Sequence edits in a minibinder against TsaE

The target is the tRNA threonylcarbamoyladenosine biosynthesis protein TsaE from a Marinimicrobia bacterium.

Target sequence: MVEVVSKSAEDTKKLGKAIGEKLHGGEVVVLIGELGTGKTTMIKGICEGLGVSDPVESPTFTLINEYRGKVPVYHVDCYREERLEEWIELGIGEYLYSGSVVLIEWGERLEEILPDDKITIHLFHDFDQEGVRYIQIDGIELSKNELRFLEE

Starting binder sequence: EKETREKAKEIVKRLAKVGEKYGLKFKAVVRGAEFDPKTGRIFIVITGKFTAPDGEEKDLLVNFDVLVNPDEEELKEVVKKILEKLKSQ

Here is the predicted structure of the unmutated complex.
């Protein structure tokens, strides 16, 4: 478990980049948090670390966006479609086990089909400090050197 | 959010009571909390001053989750986590 305090959207994106640089293909990353906690900002960072040059935006209406990085990246948003059966019918299982990187906003809604070795990122607001986020990361290790940007 | 914040404060008060049984003392502020209605669990972030049984004192940020009405055993596990964190550099 890695615990991080992000002081800004920039910190959140840099943390995402550090995570993305460690991904090689086949990882599933689940992002959990209330609206506005920075899930899409984190995903933009992860995509940058994976070498994605496509515009990265929330797939709230499209449900799944596909990007090209050092491996294929699928960006999934479960906010509007909560039903597991609909995701299975869309073929989400093929993406989850395809050697691609799969980034899932609201991914706790797919819990029953997620792999045991998934990476989980949970983002929380600070009650009083608008730009501050508390971030818990499980399923991946990050060294002090990889996190040194937070010292600035 | 108001109810979640108040519930988190209640849980931290109970955590402090359980912590005293193991020599842990702290004065902490709830910085954030999020209730997950699907699991019945609440995630809580606190910061403050924590004192170990040996008297060593550190300023810490602690993240944990528990059932929204946690039993003493769950709170004991959080106390154990905090004590381990106090031992680290």
């Amino acid at each position: 478990m890695v615990e991080v305090v992000s002081k800004s959207a920039e910190d959140t994106k840099k943390l995402g980049k550090a995570i993305g640089e460690k991904l090689h293909g086949g990882e599933v990353v689940v992002l959990i948090g209330e609206l506005g906690t920075g899930k899409t900002t984190m995903i933009k960072g992860i995509c940058e670390g994976l070498g994605v040059s496509d515009p990265v935006e929330s797939p709230t209406f499209t449900l799944i966006n596909e990007y090209r990085g050092k491996v294929p990246v699928y960006h999934v948003d479960c906010y509007r479609e909560e039903r597991l059966e609909e995701w299975i019918e869309l073929g989400i299982g093929e993406y989850l086990y395809s050697g691609s990187v799969v980034l899932i906003e609201w991914g706790e809604r797919l819990e029953e089909i997620l792999p045991d070795d998934k990476i989980t990122i949970h983002l929380f607001h600070d009650f009083d400090q608008e730009g501050v986020r508390y971030i818990q990361i499980d399923g991946i290790e990050l060294s002090k050197n990889e996190l040194r940007f937070l010292e600035e | 959010e108001k109810e979640t914040r108040e519930k988190a404060k209640e849980i931290v008060k109970r955590l402090a009571k359980v912590g005293e049984k193991y020599g842990l003392k702290f004065k902490a502020v709830v910085r954030g909390a999020e209730f997950d209605p699907k699991t019945g669990r609440i995630f809580i972030v606190i910061t403050g001053k924590f004192t170990a049984p040996d008297g060593e004192e550190k300023d810490l940020l602690v993240n944990f989750d528990v059932l929204v009405n946690p039993d003493e055993e769950e709170l004991k596990e959080v106390v154990k986590k905090i004590l381990e964190k106090l031992k680290s550099q």

All structures and changes in binding reported here are computed predictions, not measurements.

Variant 1. E1->I replaces the acidic N-terminal residue of the starting binder, our first reference. That design has no reliable placement on the target, so its contacts cannot be assigned. With this edit, we expect binding to hold about steady. The placement remains uncertain, and the reference is unchanged.

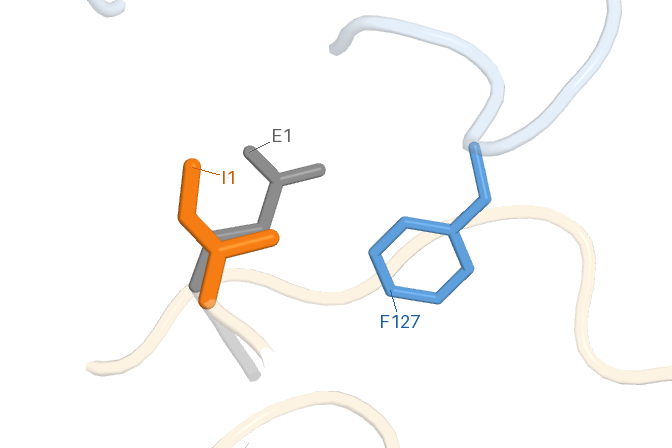
E1->I near target F127, with the old side chain in gray, the new one in orange and the target in blue. Throughout, dashed lines are the polar contacts of just the one model drawn; a bond that most other predictions lack is treated as absent in the text.

Variant 2. R31->W exchanges a positive charge for a large aromatic ring in the binder's first strand. The predicted effect on affinity is detrimental. Neither design docks convincingly, so contacts offer no explanation, and the edit is dropped.

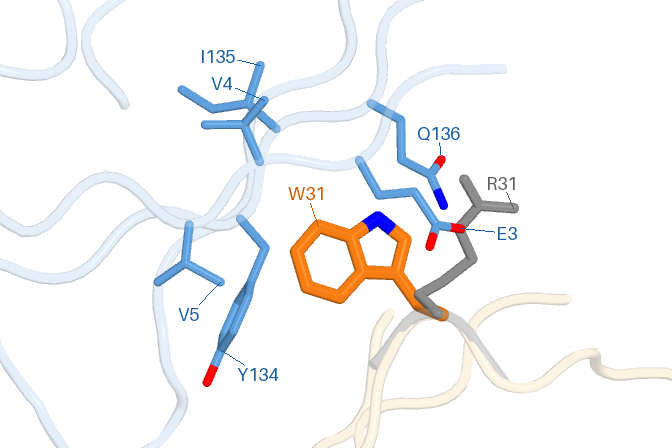
R31->W with target E3, V4, V5 and Y134, the old binder overlaid on the new pose.

Variant 3. G32->E puts a long acidic side chain on the next position of that strand. According to the structural model, it decreases binding to the target. The complex is still too uncertain to show why, and glycine stays.

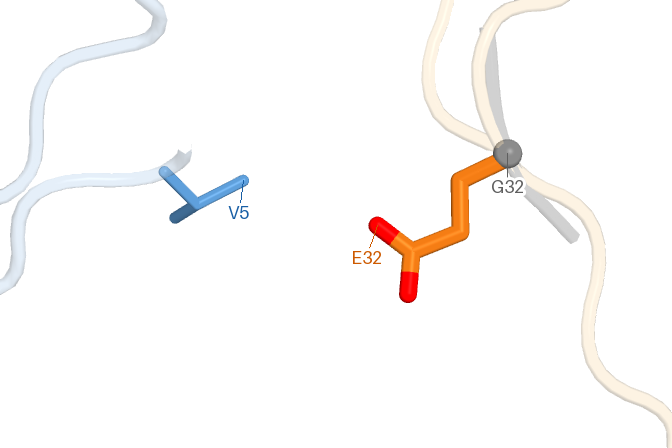
G32->E with target V5, the old binder overlaid on the new pose.

Variant 4. G32->D places a shorter acid at the same position. Predicted binding moves downward, again without a dependable placement, and the edit is dropped. Since both acids fare poorly, negative charge or added bulk may be unwelcome here.

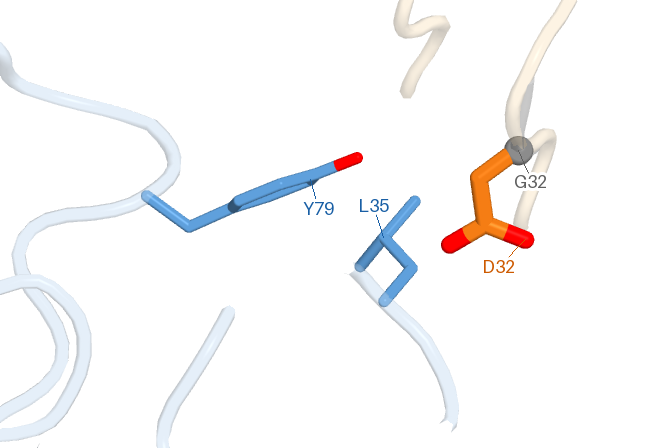
G32->D with target L35 and Y79, the old binder overlaid on the new pose.

Variant 5. K81->R swaps one basic residue for another in the binder's second helix. We expect roughly the same binding from this edit. The docking remains unresolved, and the starting design is still the reference.

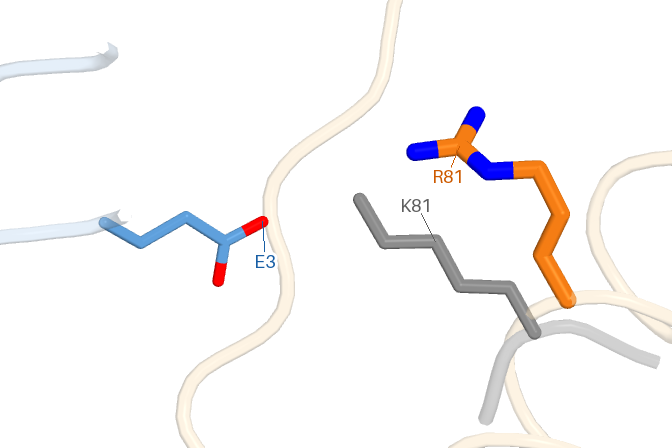
K81->R with target E3.

Variant 6. V30->F enlarges a hydrophobic side chain in the first strand. The computed effect on affinity is unfavorable. No trustworthy interface emerges to account for this, and valine is kept.

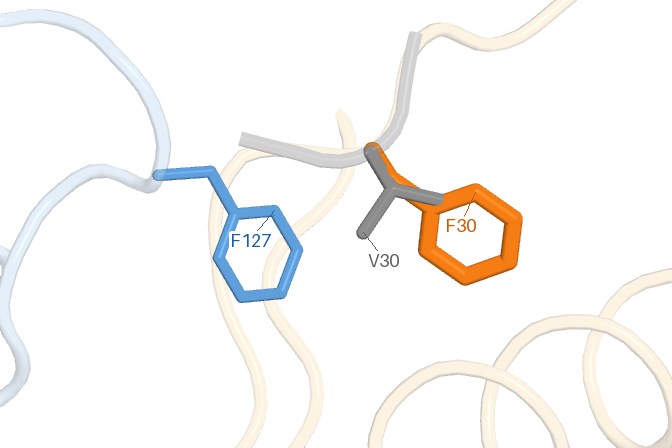
V30->F with target F127.

Variant 7. G32->S gives the glycine position a small, neutral, polar side chain. The model predicts increased binding, and this variant becomes the reference. The binder now has a well-defined placement, with S32 hydrogen-bonding to the backbone of target H125 and resting against target Y134. Serine probably suits a close approach to the target's strand, since it can donate a hydrogen bond without the size or charge of the two acids.

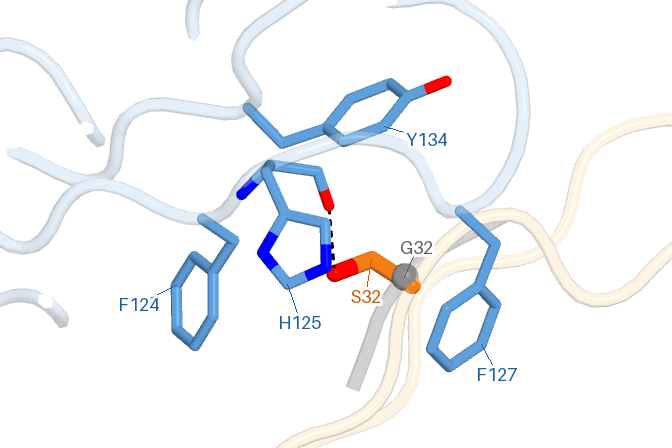
G32->S with target F124, H125, F127 and Y134.

Variant 8. R5->I, R31->N and A33->G are made together. In the reference, R5 of the first helix lies against target F127 and forms a salt bridge with target D128. R31 touches target D126 and Y134 and makes a backbone-to-backbone hydrogen bond with F127, which binder A33 also contacts. Predicted binding falls sharply, and the edits are discarded. The defined placement is lost, plausibly because the binder gives up a charge pair and much of its cover for F127, though no single edit can be blamed.

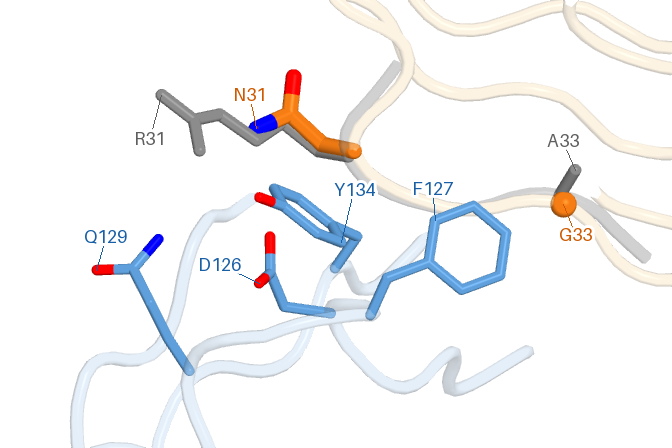
R31->N and A33->G with target D126, F127, Q129 and Y134.

Variant 9. V30->M lengthens a side chain that sits against target F127. With this edit, we expect looser binding, so valine stays. M30 still meets F127, binder R31 gains salt bridges to target D126 and D128, and binder N63 reaches target Q136. However, binder R5 loses its salt bridge to D128, and binder E34 loses its hydrogen bond to target H122. The lost interactions may matter more than the new ones.

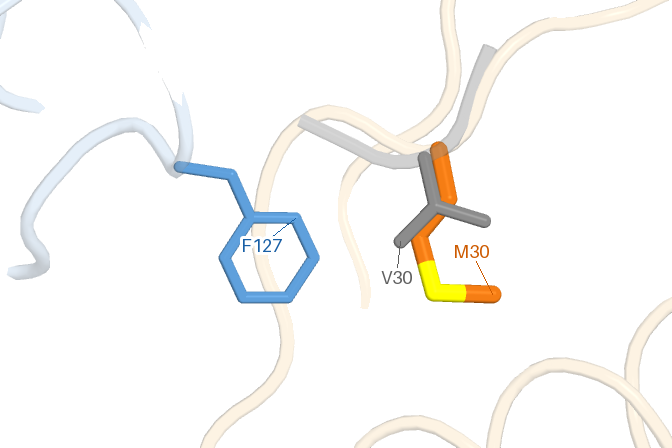
V30->M with target F127.

Variant 10. R5->D, V30->S and K58->D are combined. R5 and V30 both touch target F127, and R5 pairs with target D128, while K58 in the third strand has no consistent partner. The predicted effect on affinity is strongly detrimental, and the reference stands. The variant no longer docks reliably. An acid at position 5 could repel D128, and serine offers F127 less nonpolar surface, but these effects are not separated.

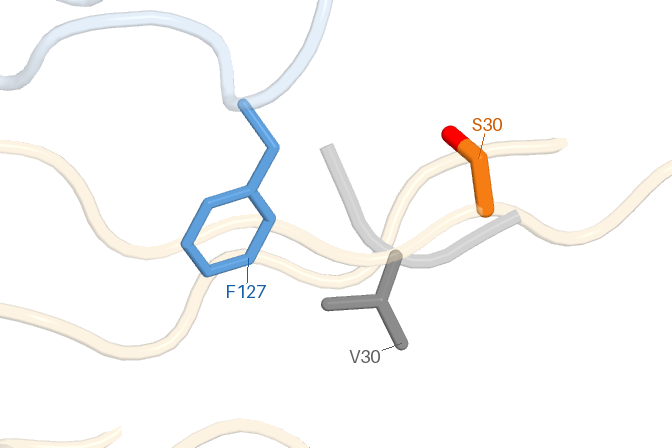
V30->S with target F127, the variant overlaid on the earlier design's pose.

Variant 11. K17->E, F43->Y and N63->V span the first helix and the second and third strands. K17 makes no lasting target contact, F43 rests on target F124, and N63 touches target E3. According to the model, the edits greatly increase binding, and all three pass into the new reference.

E17 remains out of contact, Y43 adds target H122 to its partners, and V63 meets target E3, F124 and Q136. Binder V45 gains contact with F124, binder L61 with E3, and binder E34 with the target's own E34, while S32 leaves target Y134. Fuller packing around F124, perhaps helped by valine's preference for strands, is a likely reason, although the credit belongs to the set.

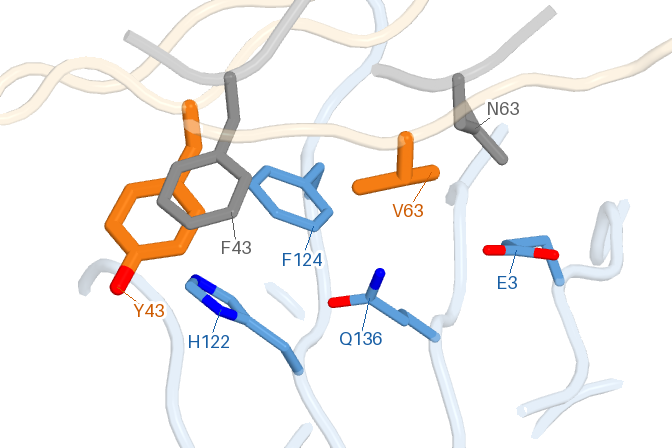
N63->V and F43->Y with target E3, H122, F124 and Q136.

Variant 12. V30->I, R31->F and V45->I alter the first two strands. V30 now only grazes target F127, R31 bonds to the F127 backbone and leans on target Y134, and V45 contacts target F124 and Y134. Predicted binding drops steeply, and none of the edits is kept. The placement becomes uncertain. Extra bulk may crowd the interface, or the loss of arginine may be responsible.

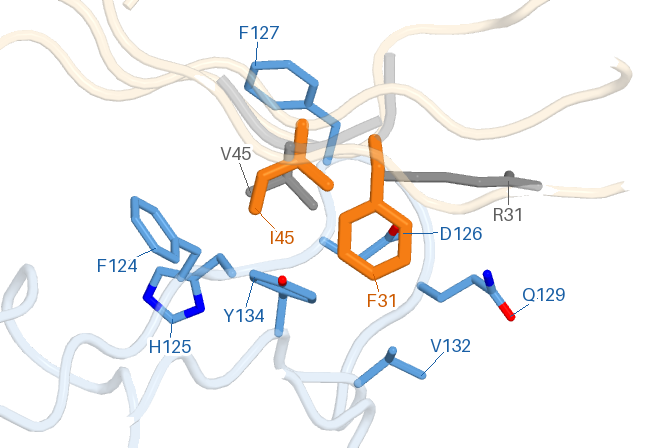
R31->F and V45->I with target F124, H125, D126, F127 and Y134.

Variant 13. R31->M, E34->Q and L61->F are introduced together. R31 engages target F127 and Y134. Binder E34 hydrogen-bonds to target H122 and touches target F124 and the like-charged target E34, while L61 lies against target E3, V4 and Y134. We expect much looser binding, and the reference is retained.

M31 preserves arginine's contacts, and F61 adds target V5. Q34 removes the close pairing of like charges but loses the bond to H122. That bond or the charge of R31 may be important, though the contacts alone hardly explain so large a decline.

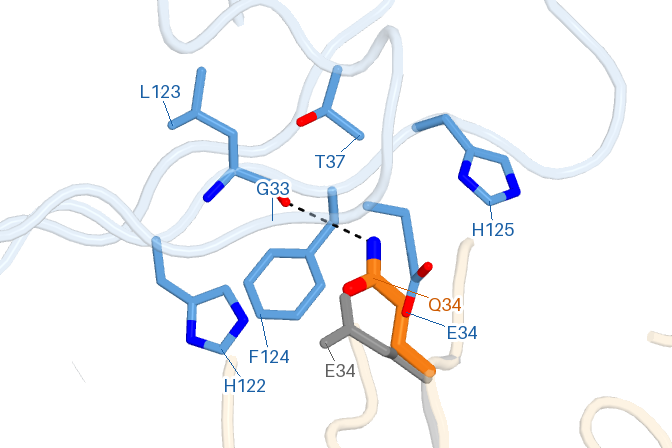
E34->Q with target E34, H122, F124 and H125.

Variant 14. R31->F, E34->P and L61->K change the same positions, whose target partners include F127, H122 and Y134, respectively. The computed effect on affinity is severely detrimental, and the edits are dropped. No credible placement survives. Proline lacks a backbone NH and can disrupt a strand, and lysine puts charge where leucine supplied nonpolar packing, so several causes are possible.

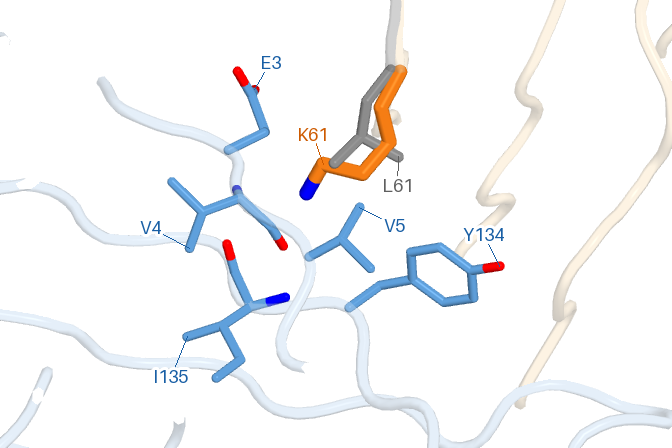
L61->K with target E3, V4, V5 and Y134, the variant overlaid on the earlier design's pose.

Variant 15. E1->D, R5->L and R31->M all affect binder residues that contact target F127. R5 also pairs with target D128, and R31 touches target Y134. The model predicts greatly decreased binding, so the reference stays. D1 has no stable contact, L5 keeps F127 but cannot form the salt bridge, and M31 retains its partners. Binder E34 also loses its bond to target H122. Removing two positive charges near an acidic target loop may contribute, but neither is tested alone here.

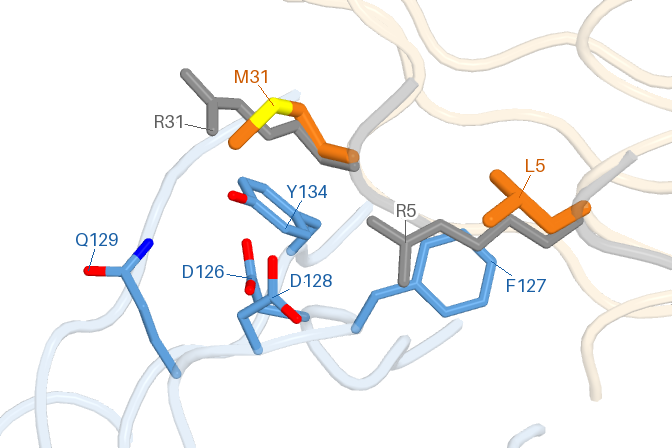
R31->M and R5->L with target D126, F127, D128 and Y134.

The best design overall is variant 11, which carries G32->S, K17->E, F43->Y and N63->V. It has a confidently modelled interface and is predicted to bind far better than the starting design.

Final binder sequence: EKETREKAKEIVKRLAEVGEKYGLKFKAVVRSAEFDPKTGRIYIVITGKFTAPDGEEKDLLVVFDVLVNPDEEELKEVVKKILEKLKSQ

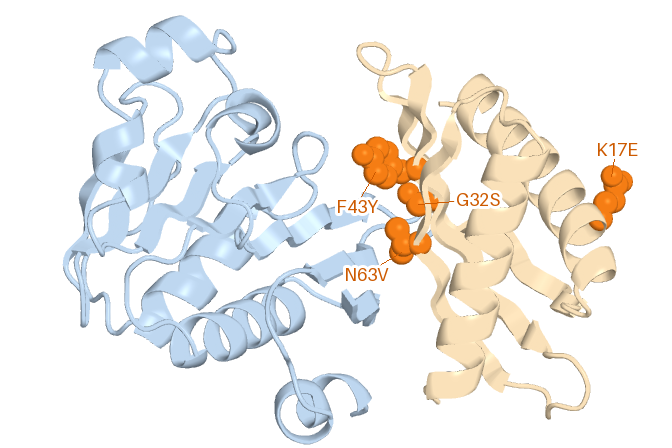
The final complex, with the target in pale blue, the binder in pale orange and the side chains that differ from the start as orange spheres.

The predictions favor a binder whose first strand meets the target backbone at H125 and F127. Binder position 32 suits a small, neutral hydrogen-bonding residue, and serine there is the only improvement traced to a single edit. Position 31 favors arginine, since every variant replacing it fares worse, even when methionine preserves its contacts, although most of these carry other edits. Binder E1, R5 and A33 surround target F127, and the positive charge of R5 complements target D128.

Across the neighboring target strands, the predictions favor aromatic Y43 against H122 and F124, and aliphatic V45, L61 and V63 over the surface formed by E3, V4, F124, Y134 and Q136. Binder K85 adds a salt bridge to target E3, but is never varied. Binder E34 appears worth keeping despite the acid nearby, because its bond to target H122 is missing from every poorer variant that still docks reliably.

The predictions disfavor acids at binder position 32, tryptophan at 31, and phenylalanine or methionine at 30. Evidence from combined edits also argues, less firmly, against removing the charge at 5, proline or glutamine at 34, extra bulk at 45, and lysine or phenylalanine at 61.